# Editing a nanobody against sirohydrochlorin ferrochelatase

The target is chloroplastic sirohydrochlorin ferrochelatase from Mesangiospermae.

Target sequence: MNSVPKPALGSETSWREDFAVGDKDAVVIVDHGSRRQESNLMLNDFVEMFRAKTSYSIVEAAHMELAEPTIKDAFGKCVQQGVSRVIVSPYFLSPGRHWKQDIPALAAEASKEHSNIPYIVTAPLGLHELMVDIMNDRIKYCLRHVAGDVDECTVCAGTGKCRLYS

Starting nanobody, numbered sequentially rather than by an antibody scheme: QVQLVESGGGMVQPGGSLRLSCAASGFTVSEYFMSWVRRAPGKGPEWVSSIVRSWGETLYADSVKGRFTISRDNAKNTLYLQMNSLKPEDTALYYCAKKSYTSAGRMADWGQGTQVTVSS

Predicted complex (target, then binder):
């Protein structure tokens, strides 16, 4: 069950309309993949968080290697849903070789298998300014916990890890 | 046989509070991405809140943020929605939803819903 797309508002951003996300776009969120199932399930959780908080109609998870769905599998699911463009978004902190070479190569192969469907590969999460805000938020919460002002956050709960060491 | 049973709805005046419960059977609540979704009269479904399988991170629609709190009690296998500062626009049928992944893809299970009515 997905919400309907929000009405388009005239955004004063620097984006041109022909590069905006539209109803015919799919987002493929890609991580490295892992032999550990728990790691791969976390990507599914993030995809659901992304779907819940945004208006993108079609969002698929993919793993670069070691697990299914692969990038090819995700492209196939997107094409089956009738999209005209695939946006490959790397869920990596570092740009590295995977972003520079591996993901572009795998996306190109997947596009070729699907009538050369247009695609783009966006930047990884990297050093985005919002990552600083996220880290600071984590720090502030844990400091409040150590000070006795709040209970452990959901990540630390039951572990005892969020404490002052000496 | 997955089953979700919502309860705790009712009539309340604006500014009031209600706590919704979703009793789950056939699965463990903490192993799945769980959500509250509502359907107001004459409208389609609207996502309200979710609790993430891993870590228990919580998410809220902008319209309810700061007023509603999602939680789960793993011992009772129950999902909750604490609703404070209720407004007439919160009037809706509230559903509990379980999201899961299978080899066939993503799927969702729904309860029957519990009615919340906010009016003078």
């Amino acid at each position: 069950m997905n919400s309907v797309p929000k009405p388009a508002l005239g955004s004063e951003t620097s984006w041109r309309e022909d590069f905006a996300v539209g109803d015919k776009d799919a987002v493929v969120i890609v991580d490295h993949g892992s032999r550990r199932q728990e790691s791969n399930l976390m990507l599914n959780d993030f995809v659901e968080m992304f779907r819940a908080k945004t208006s993108y109609s079609i969002v698929e998870a993919a793993h670069m290697e070691l697990a299914e769905p692969t990038i090819k599998d995700a492209f196939g699911k997107c094409v089956q849903q009738g999209v005209s463009r695939v946006i490959v978004s790397p869920y990596f902190l570092s740009p590295g070789r995977h972003w520079k070479q591996d993901i572009p190569a795998l996306a190109a192969e997947a596009s070729k298998e699907h009538s050369n469907i247009p695609y783009i590969v966006t930047a990884p999460l990297g050093l985005h300014e919002l990552m600083v805000d996220i880290m600071n938020d984590r720090i502030k919460y844990c400091l409040r916990h150590v000070a006795g002002d709040v209970d452990e956050c959901t990540v630390c709960a039951g572990t005892g890890k969020c404490r002052l060491y000496s | 046989q997955v089953q979700l049973v919502e309860s705790g709805g009712g009539m309340v005046q604006p500014g009031g509070s209600l706590r919704l419960s979703c009793a789950a059977s056939g699965f463990t609540v903490s192993e799945y991405f769980m959500s509250w979704v509502r359907r107001a009269p004459g409208k389609g479904p609207e996502w309200v809140s979710s609790i993430v399988r891993s870590w228990g991170e919580t998410l809220y629609a902008d319209s309810v943020k700061g007023r509603f709190t999602i939680s789960r009690d793993n011992a009772k296998n129950t999902l909750y929605l604490q609703m404070n500062s209720l407004k007439p626009e919160d009037t809706a049928l509230y559903y509990c939803a379980k999201k899961s992944y299978t080899s066939a893809g993503r799927m969702a299970d729904w309860g029957q819903g519990t009615q919340v009515t906010v009016s003078s």

Every structure and binding effect described here is a computational prediction, not a measurement.

## Step 1: R53T

Relative to the starting design, R53T makes the predicted interaction weaker. The binder's R53, in CDR2, forms salt bridges with target E38 and D45 and lies against target L41. Threonine is short and uncharged, so it probably leaves this acidic stretch of helix without a partner. The variant cannot be placed reliably on the target, so its own contacts are unknown.

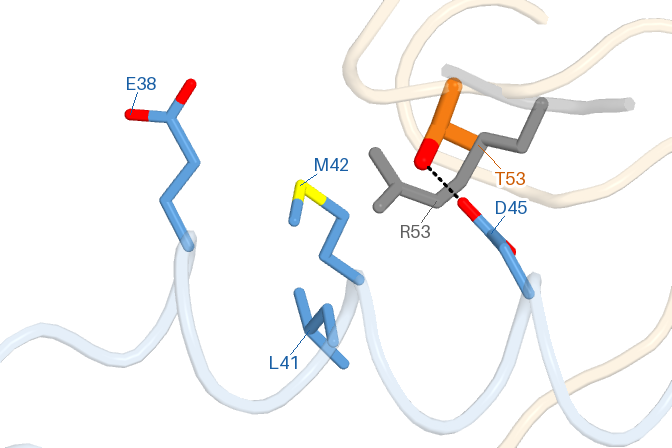
R53T near target E38, L41 and D45, with the old side chain in gray, the new one in orange and target residues in blue. The close-ups each come from a single predicted structure, whose polar contacts are dashed; the description keeps to bonds found in a majority of the models.

## Step 2: L59F

The computed effect of L59F is unfavorable for binding. In CDR2, the binder's L59 rests against target M49. Phenylalanine is also hydrophobic, but its larger, rigid ring may not fit where leucine does. With no dependable structure for the variant, that remains an inference.

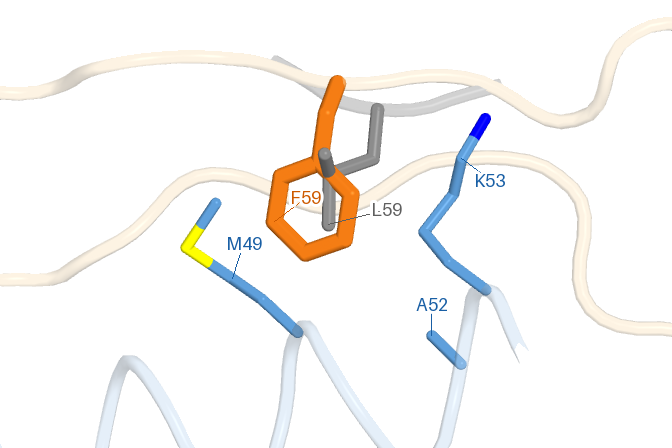
L59F beside target M49, A52 and K53.

## Step 3: R106E

Variant R106E, modelled against the target, shows a loss in affinity. The binder's R106, in CDR3, makes salt bridges with target E48 and E60 and a hydrogen bond to the backbone of target V59. It also lies against target R51, a like charge. Glutamate could in principle pair with that arginine, but it would face two acids, which probably costs more. How this variant sits is uncertain.

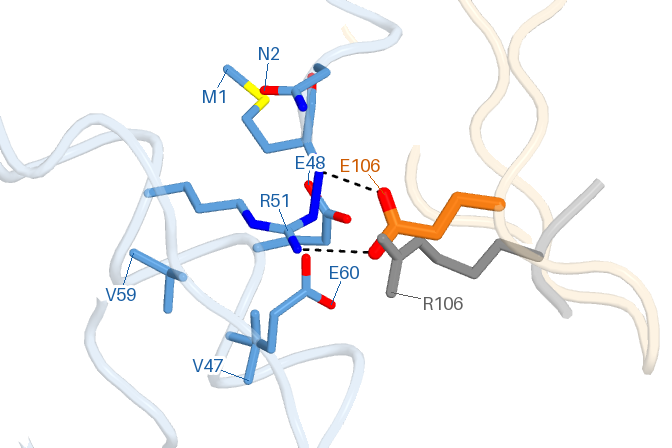
R106E among target E48, R51, V59 and E60.

## Step 4: R53H and Y101S

Per the model, binding after R53H and Y101S falls below that of the starting design. Histidine is shorter than arginine and mostly neutral, a poor substitute in the salt bridges to target E38 and D45. In CDR3, serine lacks the ring and reach that let binder Y101 touch and hydrogen-bond to target N44 and E48. No trustworthy pose emerges, and either edit could be responsible.

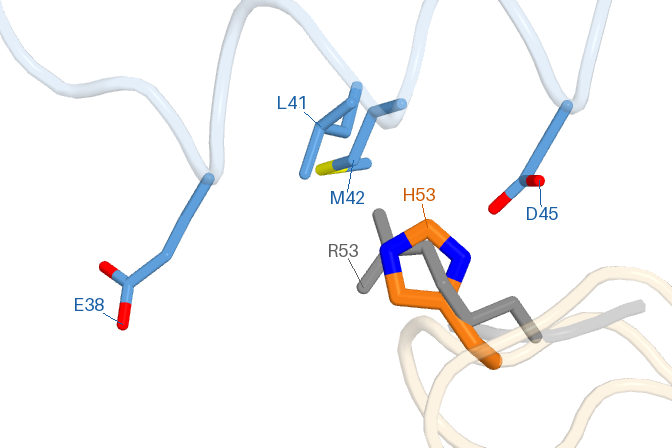
R53H with target E38, L41, M42 and D45.

## Step 5: W55G

Owing to W55G, the complex is predicted to weaken. The binder's W55, in CDR2, spans target M42 on a helix and V155 on a loop, with a backbone hydrogen bond to target T154. Glycine removes the whole ring system and makes the backbone more flexible. The new arrangement is unresolved, but lost hydrophobic contact is a likely cause.

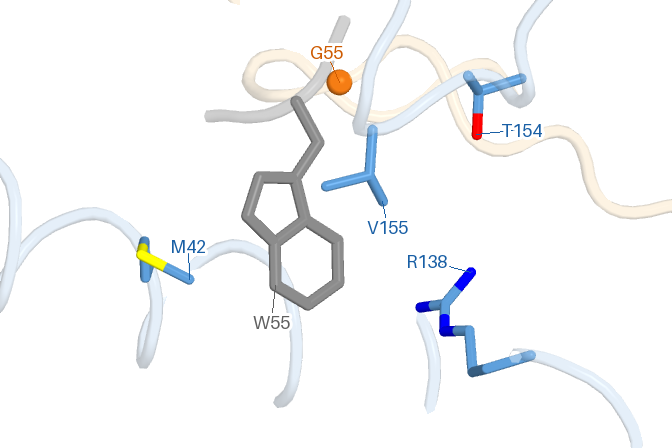
W55G near target M42, T154 and V155.

## Step 6: V52L

Compared with the starting design, V52L makes the modelled interaction weaker. The binder's V52, in CDR2, sits against target D45 and M49. Leucine adds only one carbon, which suggests there is little spare room here, although the variant's placement is too uncertain to show a clash.

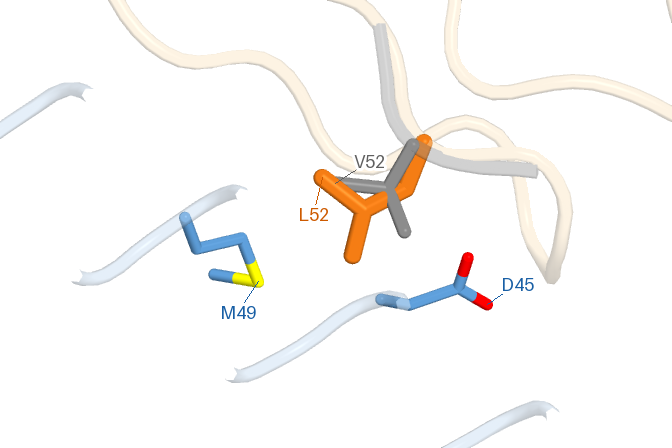
V52L laid onto the earlier design's pose, beside target D45 and M49.

## Step 7: S54Y and W55Y

Together, S54Y and W55Y have an unfavorable predicted effect on binding. The binder's small S54 hydrogen-bonds to target D45, while its W55 covers target M42 and V155. A tyrosine at 54 may crowd the helix, and one at 55 offers less surface than tryptophan. No reliable structure separates these possibilities. The starting sequence remains the best design so far.

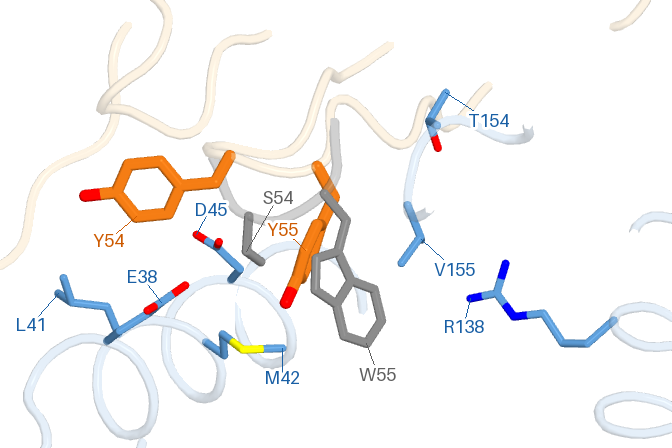
S54Y and W55Y with target M42, D45, T154 and V155.

## Step 8: K99V

Variant K99V shows a gain in predicted affinity. In CDR3, the binder's K99 forms a salt bridge with target E48 but also brings its positive charge near target R51. Valine keeps the contact with target E48 while dropping both charge interactions. Relief of repulsion, or a lower cost of shedding water, may outweigh the lost salt bridge.

The pose shifts too. Binder R106 now leans on target E48 but loses its hydrogen bond to the backbone of target V59. Binder Y101 loses its bond to the backbone of target N44, and binder D62 its salt bridge with target K53. K99V is carried forward.

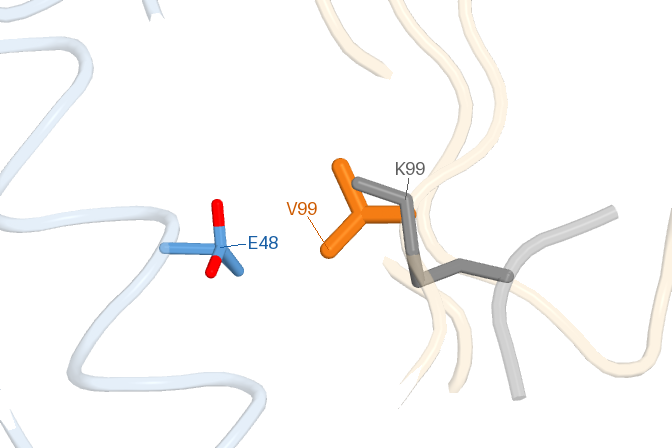
K99V next to target E48.

## Step 9: R53T and E57T

Per the model, binding after R53T and E57T drops far below that of the K99V design. The edits remove the CDR2 arginine that pairs with target E38 and D45 and the glutamate that hydrogen-bonds to target T154. R53T is already unfavorable alone, making it a plausible cause. The variant has no dependable pose, and the share of E57T is unknown.

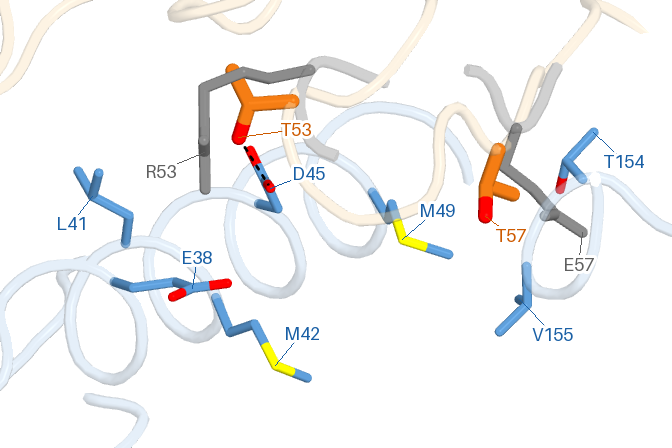
R53T and E57T near target E38, D45, M49 and T154.

## Step 10: V52E and Y101F

With V52E and Y101F, the modelled complex weakens greatly. Glutamate at binder position 52 would bring a negative charge up against target D45. Phenylalanine at 101 keeps the ring but lacks the hydroxyl for a hydrogen bond to target E48. Both could hurt, though the new contacts cannot be established.

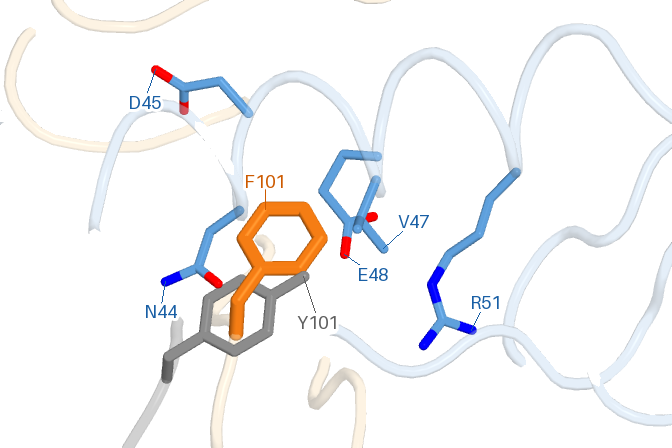
Y101F laid onto the earlier design's pose, with target N44, E48 and R51.

## Step 11: F33L and A108F

Relative to the best design so far, F33L and A108F make the predicted interaction much weaker. The binder's F33, in CDR1, lies across target E48 and M49, and leucine may cover them less well than a flat ring. Binder A108, in CDR3, only grazes target P7, and there may be no space for phenylalanine. The variant's position is uncertain, and neither edit is isolated.

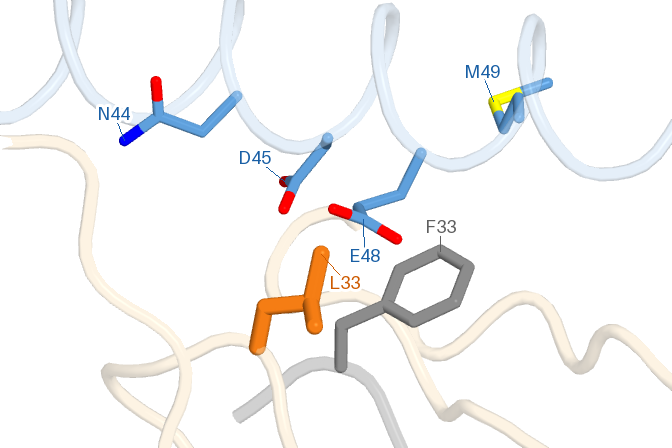
F33L beside target D45, E48 and M49.

## Step 12: G56L and V99Y

The computed effect of G56L with V99Y is strongly unfavorable. The binder's G56 just brushes target T154, and its V99 rests on target E48. Glycine permits backbone turns that leucine resists, so CDR2 may be distorted, while tyrosine may be too bulky at 99. There is no reliable pose to check either idea against.

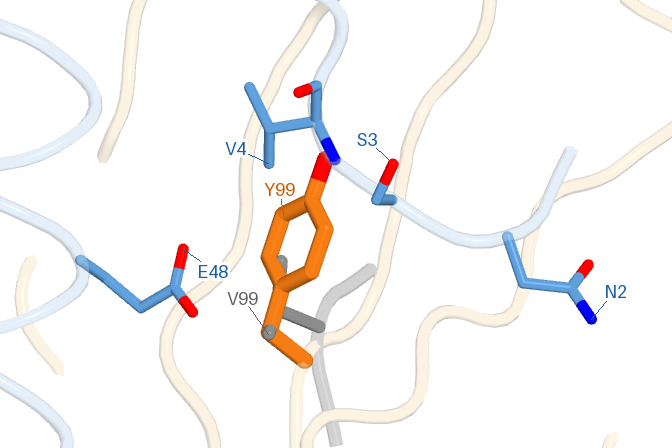
V99Y with target N2, S3, V4 and E48.

## Step 13: S54I and A108V

Modelled against the target, the variant with S54I and A108V gains affinity. The binder's S54 hydrogen-bonds to target D45. In a shifted pose, isoleucine instead presses against target M42 and D45. At binder position 108, alanine's faint contact with target P7 gives way to a valine with no consistent partner.

Added hydrophobic contact with the methionine is an appealing explanation, but the pair cannot be separated. Both edits join K99V in the best design so far.

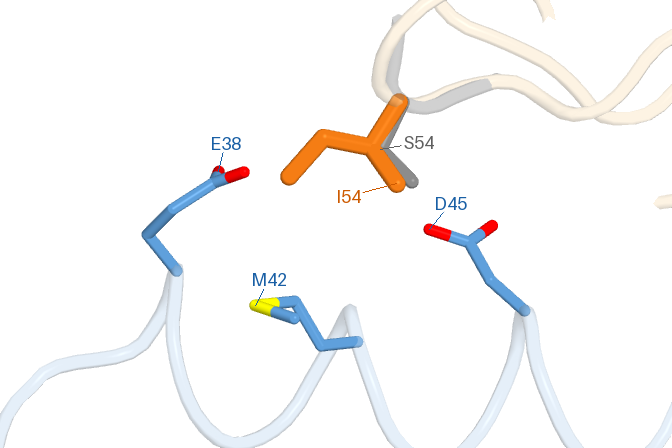
S54I near target E38, M42 and D45.

## Step 14: G105D and R106N

After G105D and R106N, predicted binding moves sharply downward. The binder's G105 has no lasting target contact, but its R106 lies along target E48 and R51 and forms a salt bridge with the former. Asparagine cannot supply that charge, and aspartate adds an acid near an already acidic patch. This reading agrees with R106E, though the variant cannot be positioned with confidence.

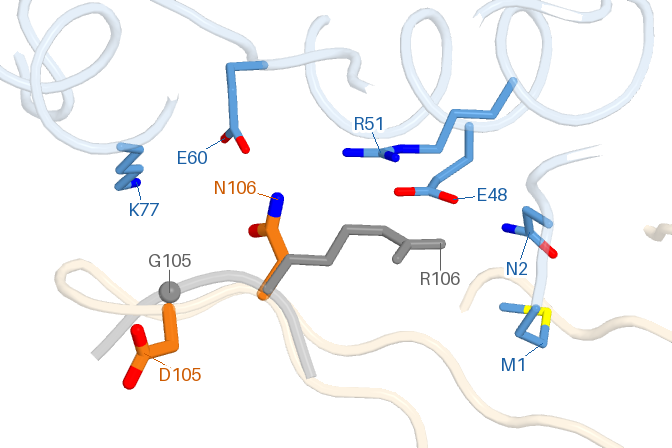
G105D and R106N laid onto the earlier design's pose, near target E48, R51 and E60.

## Step 15: V52A and E57T

Owing to V52A and E57T together, the complex is predicted to strengthen. Alanine at binder position 52 keeps contact with target D45 but gives up target M49. Position 57 trades its hydrogen bond to target T154 for contact with that same methionine. The pose shifts, and three more contacts appear: binder F33 meets target D45, binder R53 gains a backbone hydrogen bond to it, and binder I54 reaches target L41.

A smaller residue at 52 may let CDR2 settle closer to the helix, which would fit the setbacks with leucine and glutamate there. Neither edit is tested alone, however. Both are carried forward.

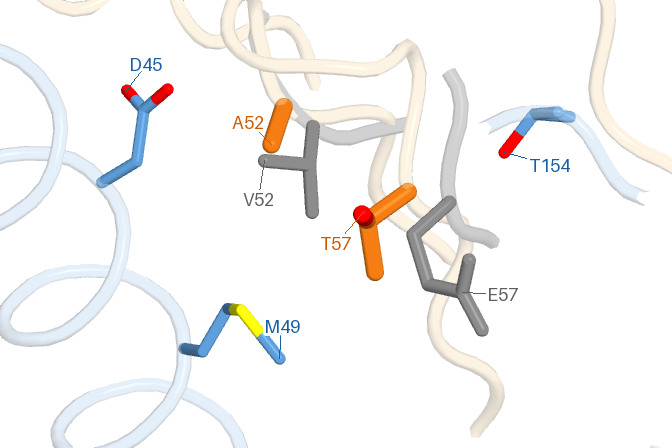
V52A and E57T with target D45, M49 and T154.

## Step 16: I54V and W55G

Against the best design so far, I54V and W55G make the computed interaction far weaker. Valine at 54 still touches target M42 but no longer L41, and glycine at 55 loses the packing against target M42 and V155. As the pose moves, binder R53 stops packing against target D45, and binder T57 leaves target M49. Both edited positions keep their backbone hydrogen bonds, which points to lost side-chain packing as the cause.

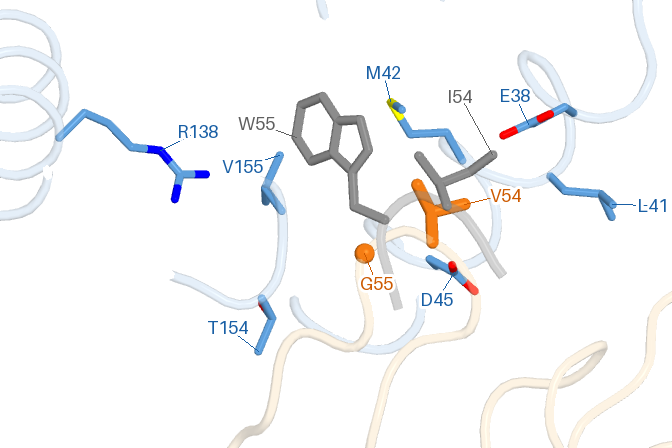
I54V and W55G among target L41, M42, D45, T154 and V155.

## Step 17: F33Y and R53L

The predicted effect of F33Y with R53L is highly unfavorable. Binder F33 touches target D45, E48 and M49, whereas tyrosine, in a shifted pose, touches only E48. Leucine at 53 preserves the packing against target L41 and D45 and the backbone hydrogen bond, but loses the salt bridge to D45. The added hydroxyl, the missing charge or both may account for the drop.

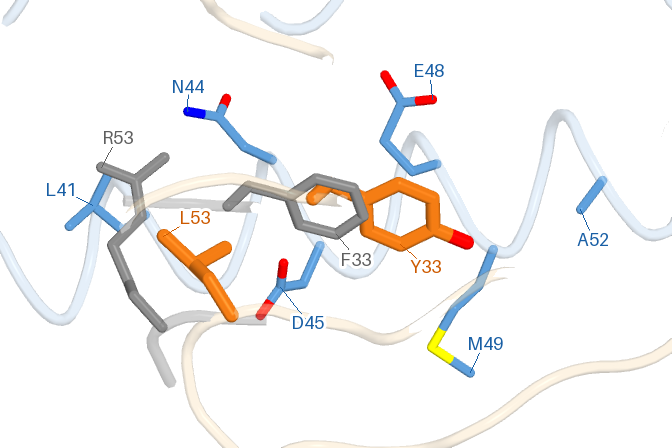
F33Y and R53L beside target L41, D45, E48 and M49.

## Step 18: W55A

Variant W55A shows a large loss in predicted affinity. Alanine keeps the backbone hydrogen bond to target T154 and still touches target V155, but it does not reach target M42. The pose shifts, and binder T57 loses contact with target M49. This single edit suggests that tryptophan matters because it is large enough to engage helix and loop at once.

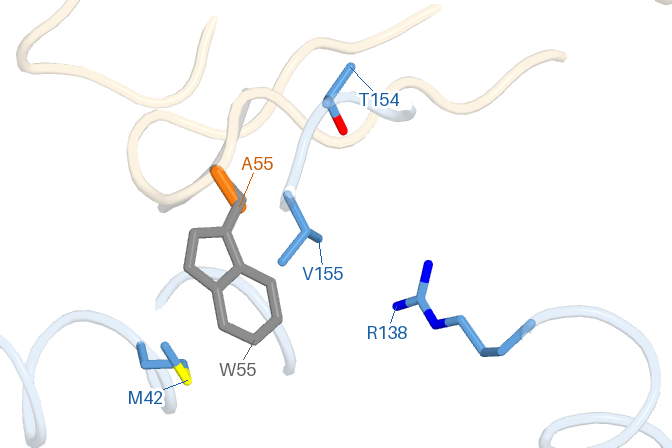
W55A near target M42, T154 and V155.

## The design with V52A, S54I, E57T, K99V and A108V

The best design overall is the one from step 15: QVQLVESGGGMVQPGGSLRLSCAASGFTVSEYFMSWVRRAPGKGPEWVSSIARIWGTTLYADSVKGRFTISRDNAKNTLYLQMNSLKPEDTALYYCAKVSYTSAGRMVDWGQGTQVTVSS

Its predicted binding is far better than that of the starting nanobody, and its interface is modelled with moderate confidence.

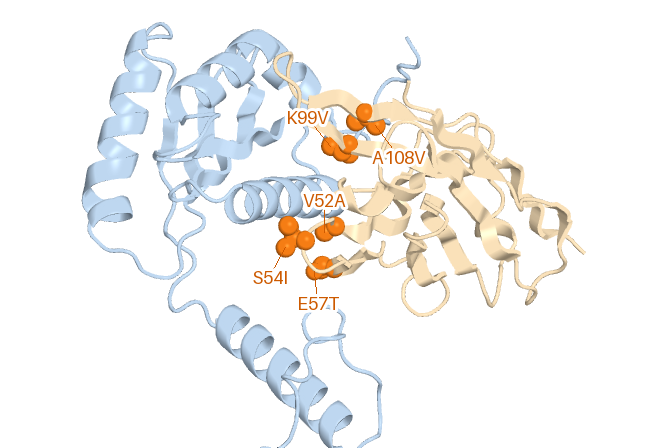
The whole final complex, with the target in pale blue, the binder in pale orange and the side chains that differ from the start as orange spheres.

## What this target wants from a binder

The predictions favor a CDR2 that fits closely against target L41, M42, D45 and M49. On the binder, that means a large aromatic W55 reaching across to target V155, a positive R53 paired with target D45, and leucine rather than phenylalanine at 59. A small A52, a hydrophobic I54 and a compact T57 are also favored, although each is supported only as half of a pair of edits.

Around target E48, the predictions favor the binder's F33 ring, the hydrogen-bonding Y101, the positive R106 and a small, uncharged V99. Single edits support the last two, while the evidence for F33 and Y101 is less direct. Binder V108 has no clear role at the interface. Framework contacts, such as binder W47 with target A52 and K53 or binder W110 with target P5 through P7, appear in the model but are untested.

The predictions argue against removing either arginine at binder positions 53 and 106, shrinking W55, or adding bulk at 52 and 59. Acids facing target D45 or E48 also fare poorly. Yet a salt bridge need not always be kept: at binder position 99, where lysine also sits near a positive target residue, the model prefers a neutral valine.